# Side-chain swaps in an antibody Fv against a Rheinheimera nuclear transport factor 2 family protein

The target, a nuclear transport factor 2 family protein from Rheinheimera: MISLNPTIASYWHAFNRHDTEALLSCFDPEAVLLYQNQIWVGCADIQRWQHQHQQQLQLVGAAEQAGQTLVQAKAGQQVWCYMFALQDGKISRLIVEPGVAA

The starting Fv, with each chain numbered sequentially: VH: EVQLQQSGAELVRAGSSVKMSCKASGYTFDDEAMNWVKQRPGQGLEWIGYISPSEDGTKYNEKFKGKTTLTVDKSSSTAYMQLRSLTSEDSAVYFCARRLYPDDKNLPTYWGQGTTLTVSS VL: DIQMTQTTSSLSASLGDRVTISCRASQDIYLIVNWYQQKPDGTVKLLIYYANNLASGVPSRFSGSGSGTDYSLTISNLEQEDIATYFCQQWFQPLRTFGGGTKLEIK

Predicted structure:
Amino acid sequence: MISLNPTIASYWHAFNRHDTEALLSCFDPEAVLLYQNQIWVGCADIQRWQHQHQQQLQLVGAAEQAGQTLVQAKAGQQVWCYMFALQDGKISRLIVEPGVAA
Amino acid sequence: EVQLQQSGAELVRAGSSVKMSCKASGYTFDDEAMNWVKQRPGQGLEWIGYISPSEDGTKYNEKFKGKTTLTVDKSSSTAYMQLRSLTSEDSAVYFCARRLYPDDKNLPTYWGQGTTLTVSS
Amino acid sequence: DIQMTQTTSSLSASLGDRVTISCRASQDIYLIVNWYQQKPDGTVKLLIYYANNLASGVPSRFSGSGSGTDYSLTISNLEQEDIATYFCQQWFQPLRTFGGGTKLEIK
């Protein structure tokens, strides 16, 4: 059982459904998305990012660390680490990096 | 060509309110945020907050929540900042600034020319 | 809150010099830092975004570098028009904060 903040839960639901409007509503207008070495800032950028990254991810686990919510998700054998920072019920920053092989 | 044009200098008395504007031109106004920054003489830059047209698109630096109100008019592509209960500490130059992404490009932040506010007793 | 520190408040250099202005964040900001130039007339423009990307129209003698908490702006071959105050600014958090500024004078 993975207990997630409602905004983060909505993010995953929207992401896996490729629901752009719902996905963007999870982000602050000035939100920063770091996808590996690429930076995406604000609604227009994140929309472009989402259109380029349409895959299905299965949640593996979540933990709170240093004021962030860390979520592990996988697509096949690849594990991804998502680090969510929230402010006022919106994602203010999201960092996405590939996980270390187990 | 993108420009942020701010309203002219203001001289106002303490205790009153003032509303200044920042008009964007050279692109279609969108949901991107307009930032506001304060600079007092001899001091650095201080971020006030930002506003976008989205329902949850306003955020303030806590220092300014009781002092400022940010609004936007999409039809005129104009953002506004109102300062209330003015004191000498509010005398400063105020800048607007924003990112622009009109053509799927990651464009850099643009700054308005600044509005000088002088508060007199 | 993330504090941005520019320990050098003013710097004097000669034309043609190479100068480096430093900025330190109170925590890791993942390259999410900009550099701004404010001319003596008060006008502000972006020089460097995302730590090391040169903004449009900015001369190539300006460059940015750094990682983690430590960031730098470098001006090579200093010119008269570079008389200005230089600010770093983090945008890693919604609460944007600026360094205190480094005033560059040419002598």
């Amino acid at each position: 059982m993975i207990s997630l903040n409602p905004t983060i839960a909505s993010y995953w639901h929207a992401f896996n459904r490729h629901d752009t409007e719902a996905l963007l509503s999870c982000f602050d207008p000035e939100a920063v998305l770091l996808y590996q070495n690429q930076i995406w800032v604000g609604c227009a950028d994140i929309q472009r990012w989402q259109h380029q990254h349409q895959q299905q991810l299965q949640l593996v686990g979540a933990a709170e660390q240093a004021g962030q919510t860390l979520v592990q998700a996988k697509a096949g054998q690849q594990v991804w680490c998502y680090m969510f920072a929230l402010q006022d019920g919106k994602i203010s920053r999201l960092i996405v990096e590939p996980g270390v092989a187990a | 060509e993108v420009q942020l044009q701010q309203s002219g200098a203001e001289l106002v008395r303490a205790g009153s309110s003032v509303k200044m504007s920042c008009k964007a031109s050279g692109y279609t106004f969108d949901d991107e945020a307009m930032n506001w920054v304060k600079q007092r003489p001899g001091q650095g830059l201080e971020w006030i907050g930002y506003i976008s047209p989205s329902e949850d698109g306003t955020k303030y630096n806590e220092k300014f929540k009781g002092k400022t109100t940010l609004t936007v008019d999409k039809s005129s592509s104009t953002a506004y900042m109102q300062l209330r209960s003015l004191t000498s500490e509010d005398s400063a130059v105020y800048f607007c600034a924003r990112r622009l992404y009109p053509d799927d490009k990651n464009l850099p932040t643009y700054w308005g020319q600044g509005t000088t506010l002088t508060v007199s007793s | 809150d993330i504090q941005m520190t520019q320990t050098t408040s003013s710097l004097s250099a000669s034309l043609g010099d190479r100068v480096t202005i430093s900025c330190r964040a109170s925590q890791d900001i993942y390259l999410i830092v900009n550099w701004y130039q404010q001319k003596p007339d008060g006008t502000v423009k972006l020089l460097i975004y995302y730590a090391n990307n040169l903004a449009s129209g900015v001369p190539s003698r300006f460059s940015g570098s750094g990682s983690g908490t430590d960031y730098s702006l470098t001006i090579s071959n200093l010119e008269q028009e570079d008389i200005a105050t230089y600010f770093c600014q983090q945008w890693f958090q919604p609460l944007r904060t600026f360094g205190g500024g480094t005033k560059l004078e040419i002598k």

All structures and binding outcomes described here were predicted by computation, and none was measured.

## Heavy Y101F / light W91R

In the starting design, which served as the first parent, heavy Y101 grazed target A44, D45 and R48, while light W91 lay against target V32, I39 and V41. The candidate underperformed in silico and could not be placed reliably on the target. Arginine probably suited that nonpolar patch poorly, although the two swaps were not separated.

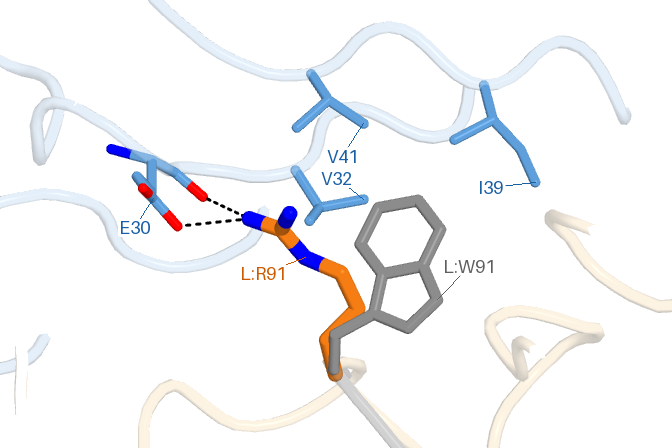
Light W91R near target E30, V32, I39 and V41, with the old side chain in gray, the new one in orange and target residues in blue. The close-ups each come from a single predicted structure, whose polar contacts are dashed; the text counts only contacts that most of the models share.

## Heavy R99V / light W91R

Heavy R99 formed a salt bridge with target E30 and rested against target V41, part of the patch covered by light W91. The modelled interaction became weaker, with no dependable binding geometry. Valine could not pair with a carboxylate, and the recurrence of light W91R added to the suspicion that the patch favored a ring over a charge.

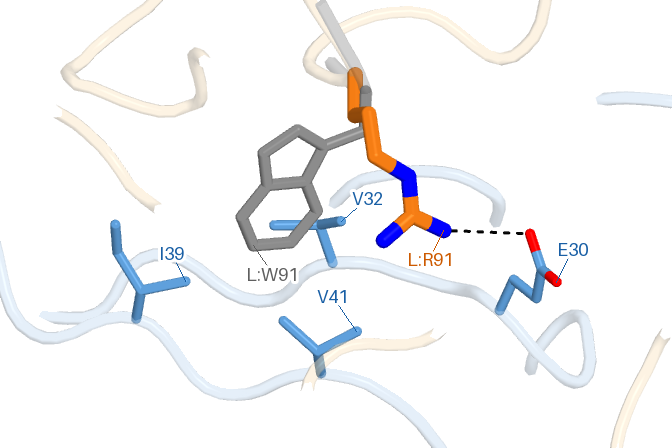
Light W91R with target E30, V32, I39 and V41.

## Heavy A33D/D104S / light P94V

Heavy A33 sat against target E30, heavy D104 brushed target R48, and light P94 contacted target Q87 and S92. Together the swaps were expected to reduce affinity, and the complex was left uncertain. An aspartate beside target E30 may have been repelled, while losing proline could have loosened CDR-L3.

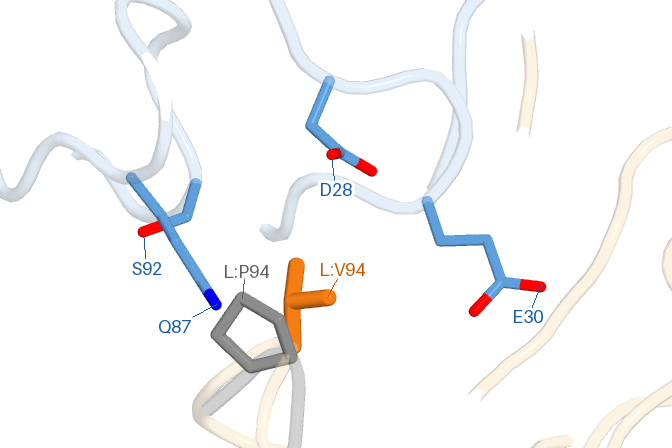
Light P94V beside target D28, E30, Q87 and S92.

## Heavy R99V / light P94V

Valine replaced both heavy R99, the partner of target E30 and V41, and light P94, which leaned on target Q87 and S92. This candidate also underperformed its parent in silico, yielding no trustworthy pose. Valine offered neither arginine's charge nor proline's backbone constraint, and either loss might have mattered.

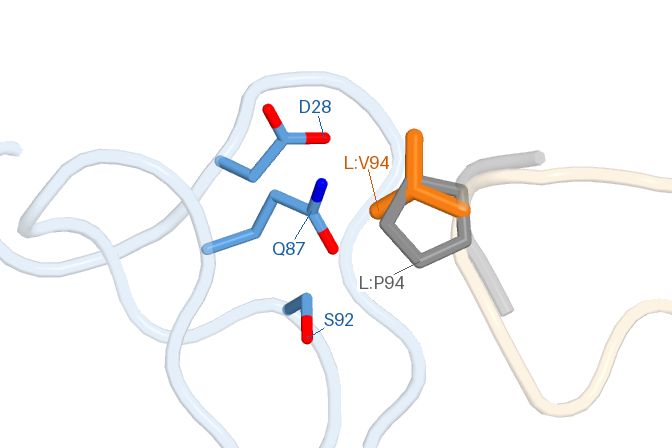
Light P94V among target D28, Q87 and S92.

## Heavy Y50H/D104Q

Heavy Y50 hydrogen-bonded to target D28 and lay against target E30, whereas heavy D104 only just reached target R48. The result was a weaker modelled interaction and an unresolved pose. The shorter histidine may have fallen short of target D28, and glutamine removed a negative charge near the target's arginine.

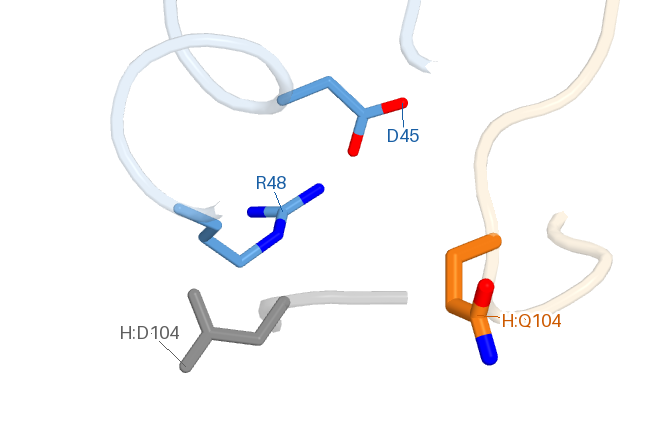
Heavy D104Q near target D45 and R48, with the variant overlaid on the parent's pose.

## Heavy R99S / light R96K

Both arginines, heavy R99 and light R96, formed salt bridges with target E30, and the former also touched target V41. Replacing them was expected to reduce affinity, and no binding mode emerged with confidence. Lysine preserved a positive charge, but serine gave up both charge and bulk, plausibly leaving target E30 and V41 less well covered.

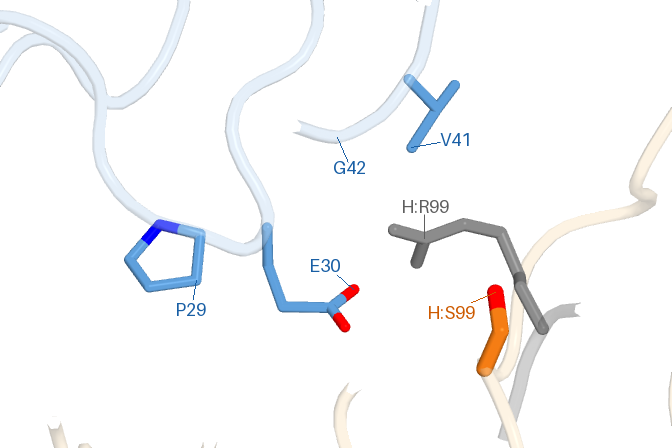
Heavy R99S superimposed on the parent's pose, with target P29, E30, V41 and G42.

## Heavy D104N / light Y50W

Heavy D104 skimmed target R48, and light Y50 rested on target L34 and I39. In silico, the candidate underperformed and lacked a reliable placement. Both swaps looked conservative, yet asparagine removed a charge and tryptophan demanded more room over the nonpolar side chains. Which mattered more could not be determined.

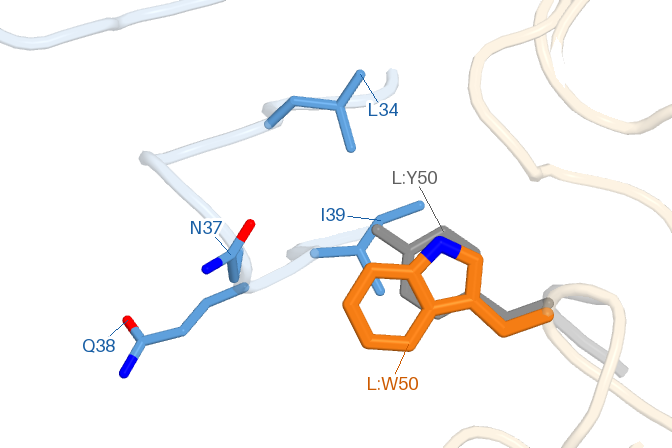
Light Y50W facing target L34, N37, Q38 and I39.

## Light Y50Q/W91D/P94Y

Light Y50 and W91 between them covered target V32, L34, I39 and V41, while light P94 met target Q87 and S92. The modelled interaction weakened, and the Fv's position became uncertain. Exchanging aromatic rings for polar groups probably deprived the hydrophobic strand surface of its cover, and tyrosine may have been too bulky for the proline's place.

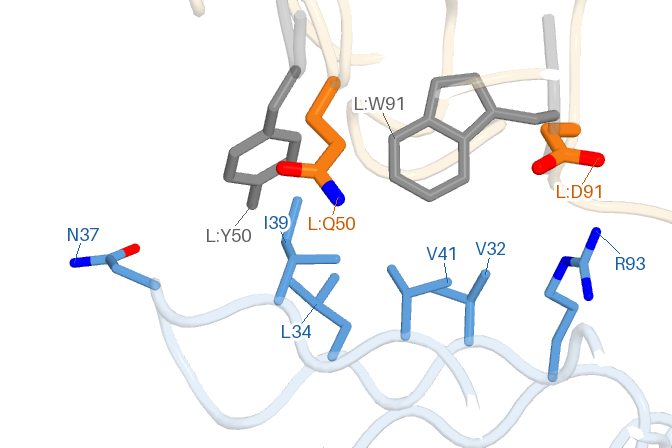
Light Y50Q/W91D with target V32, L34, N37, I39, V41 and R93.

## Heavy Y50F/D56E/D104F

Heavy Y50 bonded to target D28 and contacted target E30. Heavy D56 lay at the fringe of target P29 and K90, and heavy D104 at the fringe of target R48. The combination was expected to reduce affinity and gave no credible pose. The phenylalanines removed a hydrogen-bond donor and a charge, which seemed likelier causes than lengthening a peripheral acid.

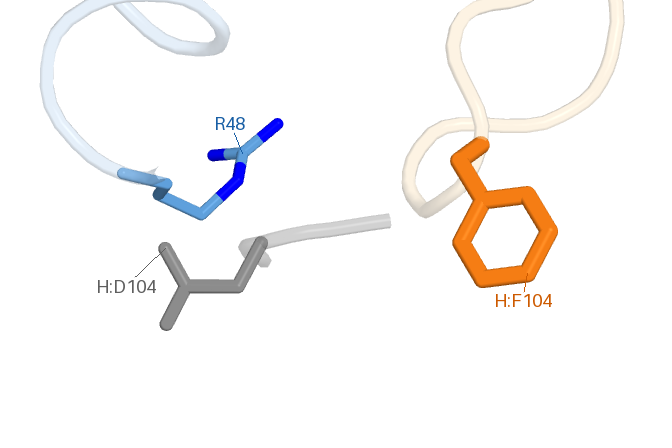
Heavy D104F next to target R48, with the variant placed on the parent's pose.

## Heavy G57K/R99Y/D104Q

Heavy G57 and D104 made only glancing contact, with target P29 and R48 respectively, while heavy R99 engaged target E30 and V41. The candidate underperformed in silico, again without a well-defined complex. Tyrosine kept bulk where the arginine had been but lacked its charge, one possible cost among three simultaneous changes.

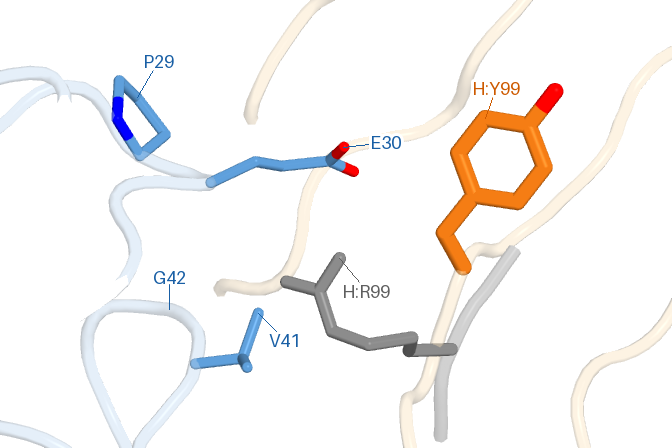
Heavy R99Y alongside target P29, E30, V41 and G42.

## Heavy S52N/R99H/Y101H

Heavy S52 lay against target P29, heavy R99 paired with target E30 and touched target V41, and heavy Y101 skirted target A44, D45 and R48. The modelled interaction grew weaker, and its geometry could not be trusted. Histidine, short and mostly neutral, was probably a poor substitute for arginine, though the other swaps may have contributed.

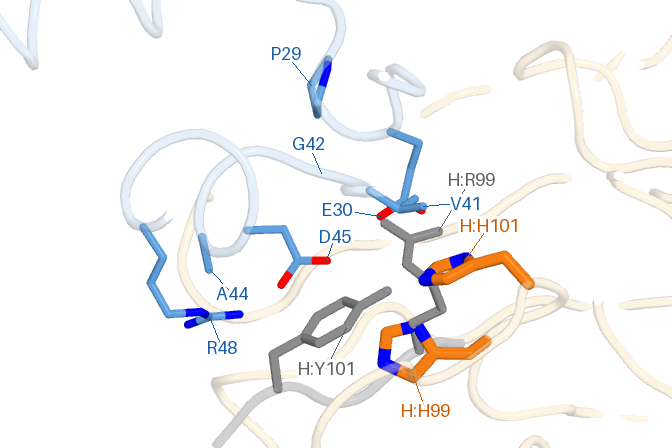
Heavy R99H/Y101H with target P29, E30, V41, G42, A44, D45 and R48.

## Heavy G57Y/Y101F / light R96K

Heavy G57 scarcely reached target P29, heavy Y101 grazed target A44, D45 and R48, and light R96 formed a salt bridge with target E30. This candidate outperformed the parent in silico by a wide margin and became the new parent.

The pose shifted. Heavy Y57 now lay against target P29, heavy F101 settled on target E30 and V41, and light K96 retained the salt bridge. Heavy E55 also reached target P29, light P94 met target D28, and the framework residue heavy K65 paired with target D88. In exchange, heavy A33 and S52 lost their packing on target E30 and P29, and heavy R99 lost its salt bridge.

Aromatic rings pack well on proline and valine, which probably favored the new arrangement. Heavy Y101F and light R96K had each appeared in a weaker candidate, so their effect may have depended on context, and heavy G57Y was never tested alone.

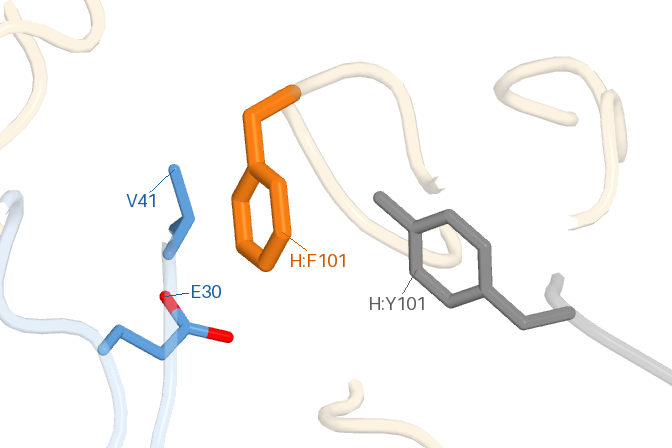
Heavy Y101F at target E30 and V41, with the previous binder overlaid on the new pose.

## Heavy A33S/Y50F

In the new parent, heavy A33 only brushed target E30, while heavy Y50 still contacted it and hydrogen-bonded to target D28. The pair of swaps was expected to reduce affinity. Heavy S33 gained packing and a hydrogen bond with target E30, but heavy F50 kept only its packing on that residue. Heavy Y57 took over the bond to target D28, and heavy K65 lost its salt bridge with target D88. The missing tyrosine hydroxyl was a plausible cause, apparently not offset by the new bonds.

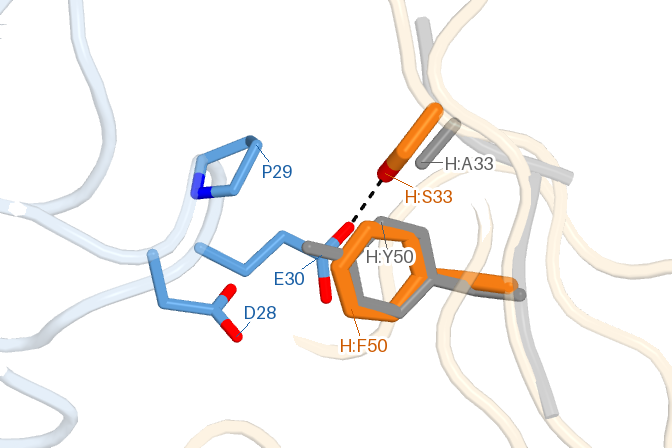
Heavy A33S/Y50F around target D28, P29 and E30.

## Heavy D104K / light F92R

Heavy D104 by now formed a salt bridge with target R48, despite lying near the like-charged target D45. Light F92 rested against target R93 and I95. The modelled interaction became much weaker, and no reliable pose remained. Each swap set a positive charge near a target arginine, so repulsion was a likely explanation, compounded by the loss of the ring on target I95.

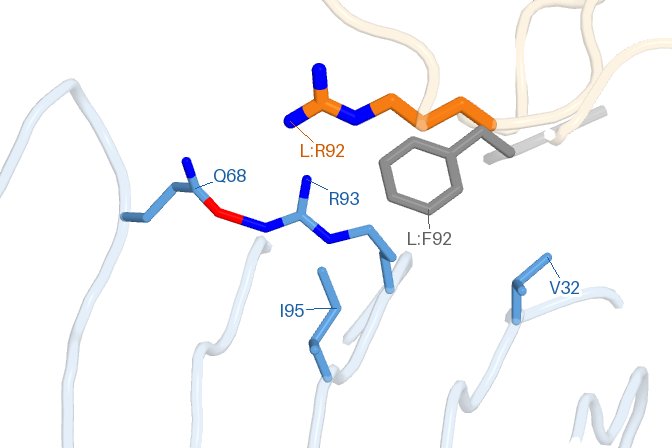
Light F92R with target V32, Q68, R93 and I95.

## Heavy Y50L/E55K

Heavy Y50 held target D28 by a hydrogen bond and lay on target E30, and heavy E55 contacted target P29. The candidate underperformed severely in silico and could not be positioned with confidence. Leucine lacked both ring and hydroxyl, consistent with a preference for tyrosine at this site. The contacts did not reveal what the charge reversal contributed.

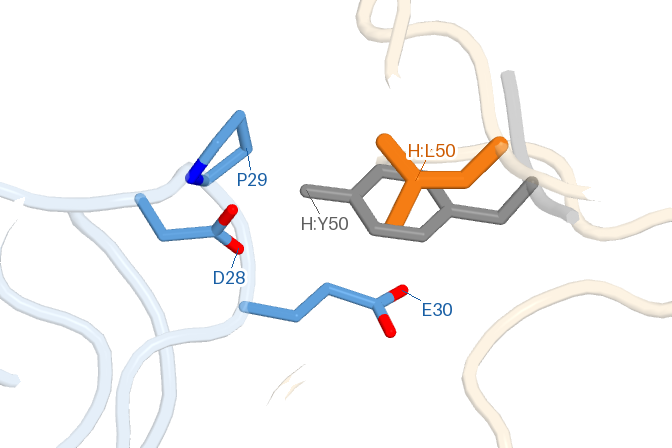
Heavy Y50L beside target D28, P29 and E30.

## Heavy A33S / light Q93D

Both residues were marginal in the parent: heavy A33 grazed target E30, and light Q93 grazed target V32, Q87 and S92. These swaps were expected to enhance affinity greatly, and the candidate was carried forward as the parent.

Heavy S33 hydrogen-bonded to target E30. Light D93 hydrogen-bonded to target Q87 and lay against target R93, forming a salt bridge with it. Short polar side chains thus appeared to convert near misses into complementary pairs. The serine had made the same bond in the weaker heavy A33S/Y50F candidate, which suggested that the aspartate, the retained tyrosine or both mattered here.

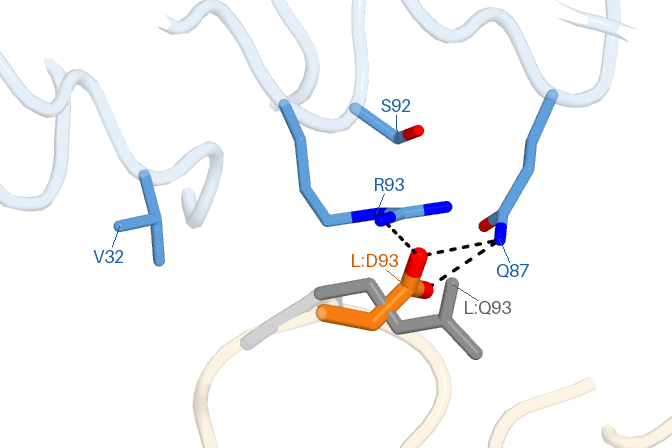
Light Q93D among target V32, Q87, S92 and R93.

## Heavy F101L / light Y50F

Heavy F101 covered target E30 and V41, and light Y50 lay on target I39. A far weaker modelled interaction followed. Light F50 preserved its contact, but heavy L101 retained only a faint touch on target V41. Heavy D104 lost its salt bridge with target R48 and light P94 its contact with target E30, although heavy K59 gained packing on target Q87. The pattern pointed to the smaller leucine failing to fill the ring's space, without excluding a role for the light-chain hydroxyl.

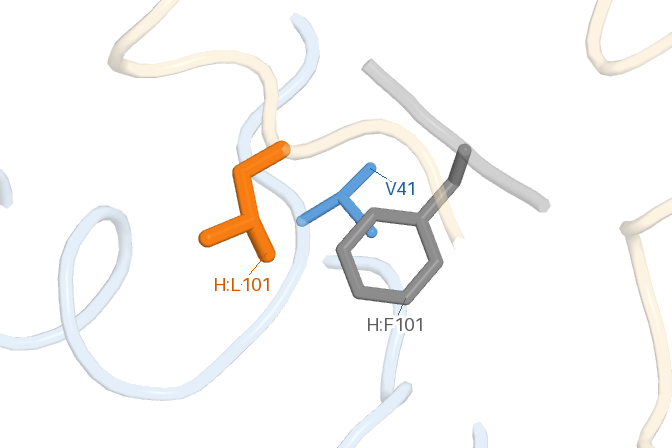
Heavy F101L at target V41, with the previous binder superimposed on the new pose.

## Heavy F101Y / light F92I

Heavy F101 lay across target E30 and V41, while light F92 spanned target V32, R93 and I95. The candidate performed about as well as the parent in silico, and the parent was kept. Heavy Y101 maintained the same contacts, suggesting that either ring suited this pose, whereas light I92 retained only target R93. Light W91 lost its packing on target V41, and light D93 its packing on target R93. A new hydrogen bond from light Q27 to target R93, and contact between heavy K59 and target Q87, may have compensated.

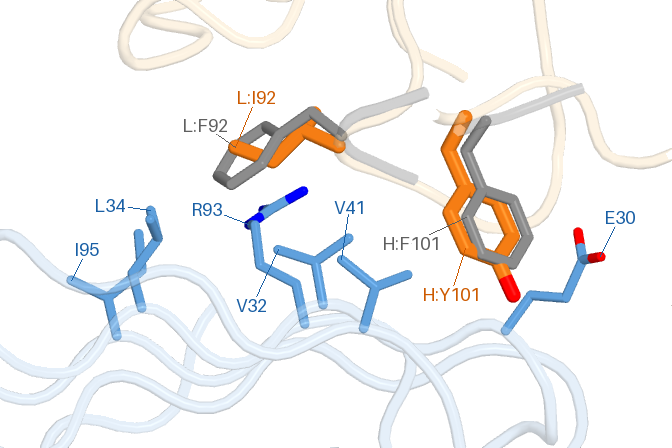
Heavy F101Y and light F92I with target E30, V32, L34, V41, R93 and I95.

## The final design and the target's preferences

The best design carried heavy A33S/G57Y/Y101F and light Q93D/R96K. It far outperformed the starting Fv in silico, and its interface was predicted with confidence.

Its sequence: VH: EVQLQQSGAELVRAGSSVKMSCKASGYTFDDESMNWVKQRPGQGLEWIGYISPSEDYTKYNEKFKGKTTLTVDKSSSTAYMQLRSLTSEDSAVYFCARRLFPDDKNLPTYWGQGTTLTVSS VL: DIQMTQTTSSLSASLGDRVTISCRASQDIYLIVNWYQQKPDGTVKLLIYYANNLASGVPSRFSGSGSGTDYSLTISNLEQEDIATYFCQQWFDPLKTFGGGTKLEIK

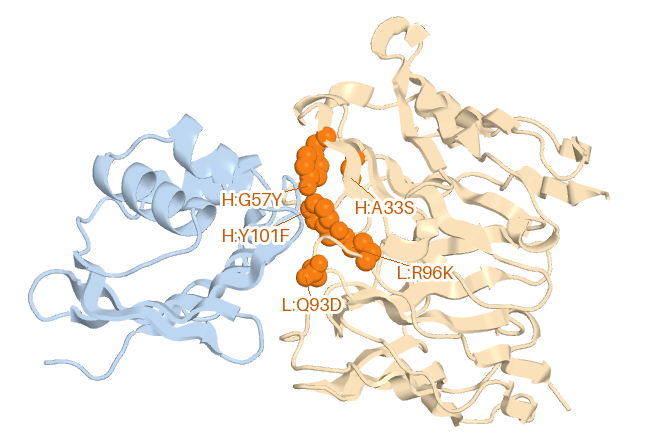
The final complex, with the target in pale blue, the binder in pale orange and side chains that differ from the start as orange spheres.

The predictions favored hydrogen-bond donors and positive charges around the target's acidic loops. Heavy Y50 and K59 engaged target D28, heavy S33 and light K96 engaged target E30, and heavy K59 and K65 paired with target D88. The target's arginines were matched by aspartates, light D93 at target R93 and heavy D104 at target R48.

The nonpolar surfaces favored mainly rings: heavy Y57 on target P29, phenylalanine or tyrosine at heavy 101 on target V41, light W91 and Y50 over target I39, and light Y30 on target L34 and I95. Light F92 added cover on target V32 and I95, though isoleucine was tolerated there alongside heavy F101Y.

Because swaps always came in groups, the cautions remained inferences. The predictions disfavored candidates that replaced heavy Y50 or D104 or light P94, shrank heavy 101 to leucine, or put a charge at light 91. Replacing heavy R99 also fared poorly, but was tried only in the starting pose. Like charges were best avoided, whether an acid facing target E30 or a base facing target R48 or R93.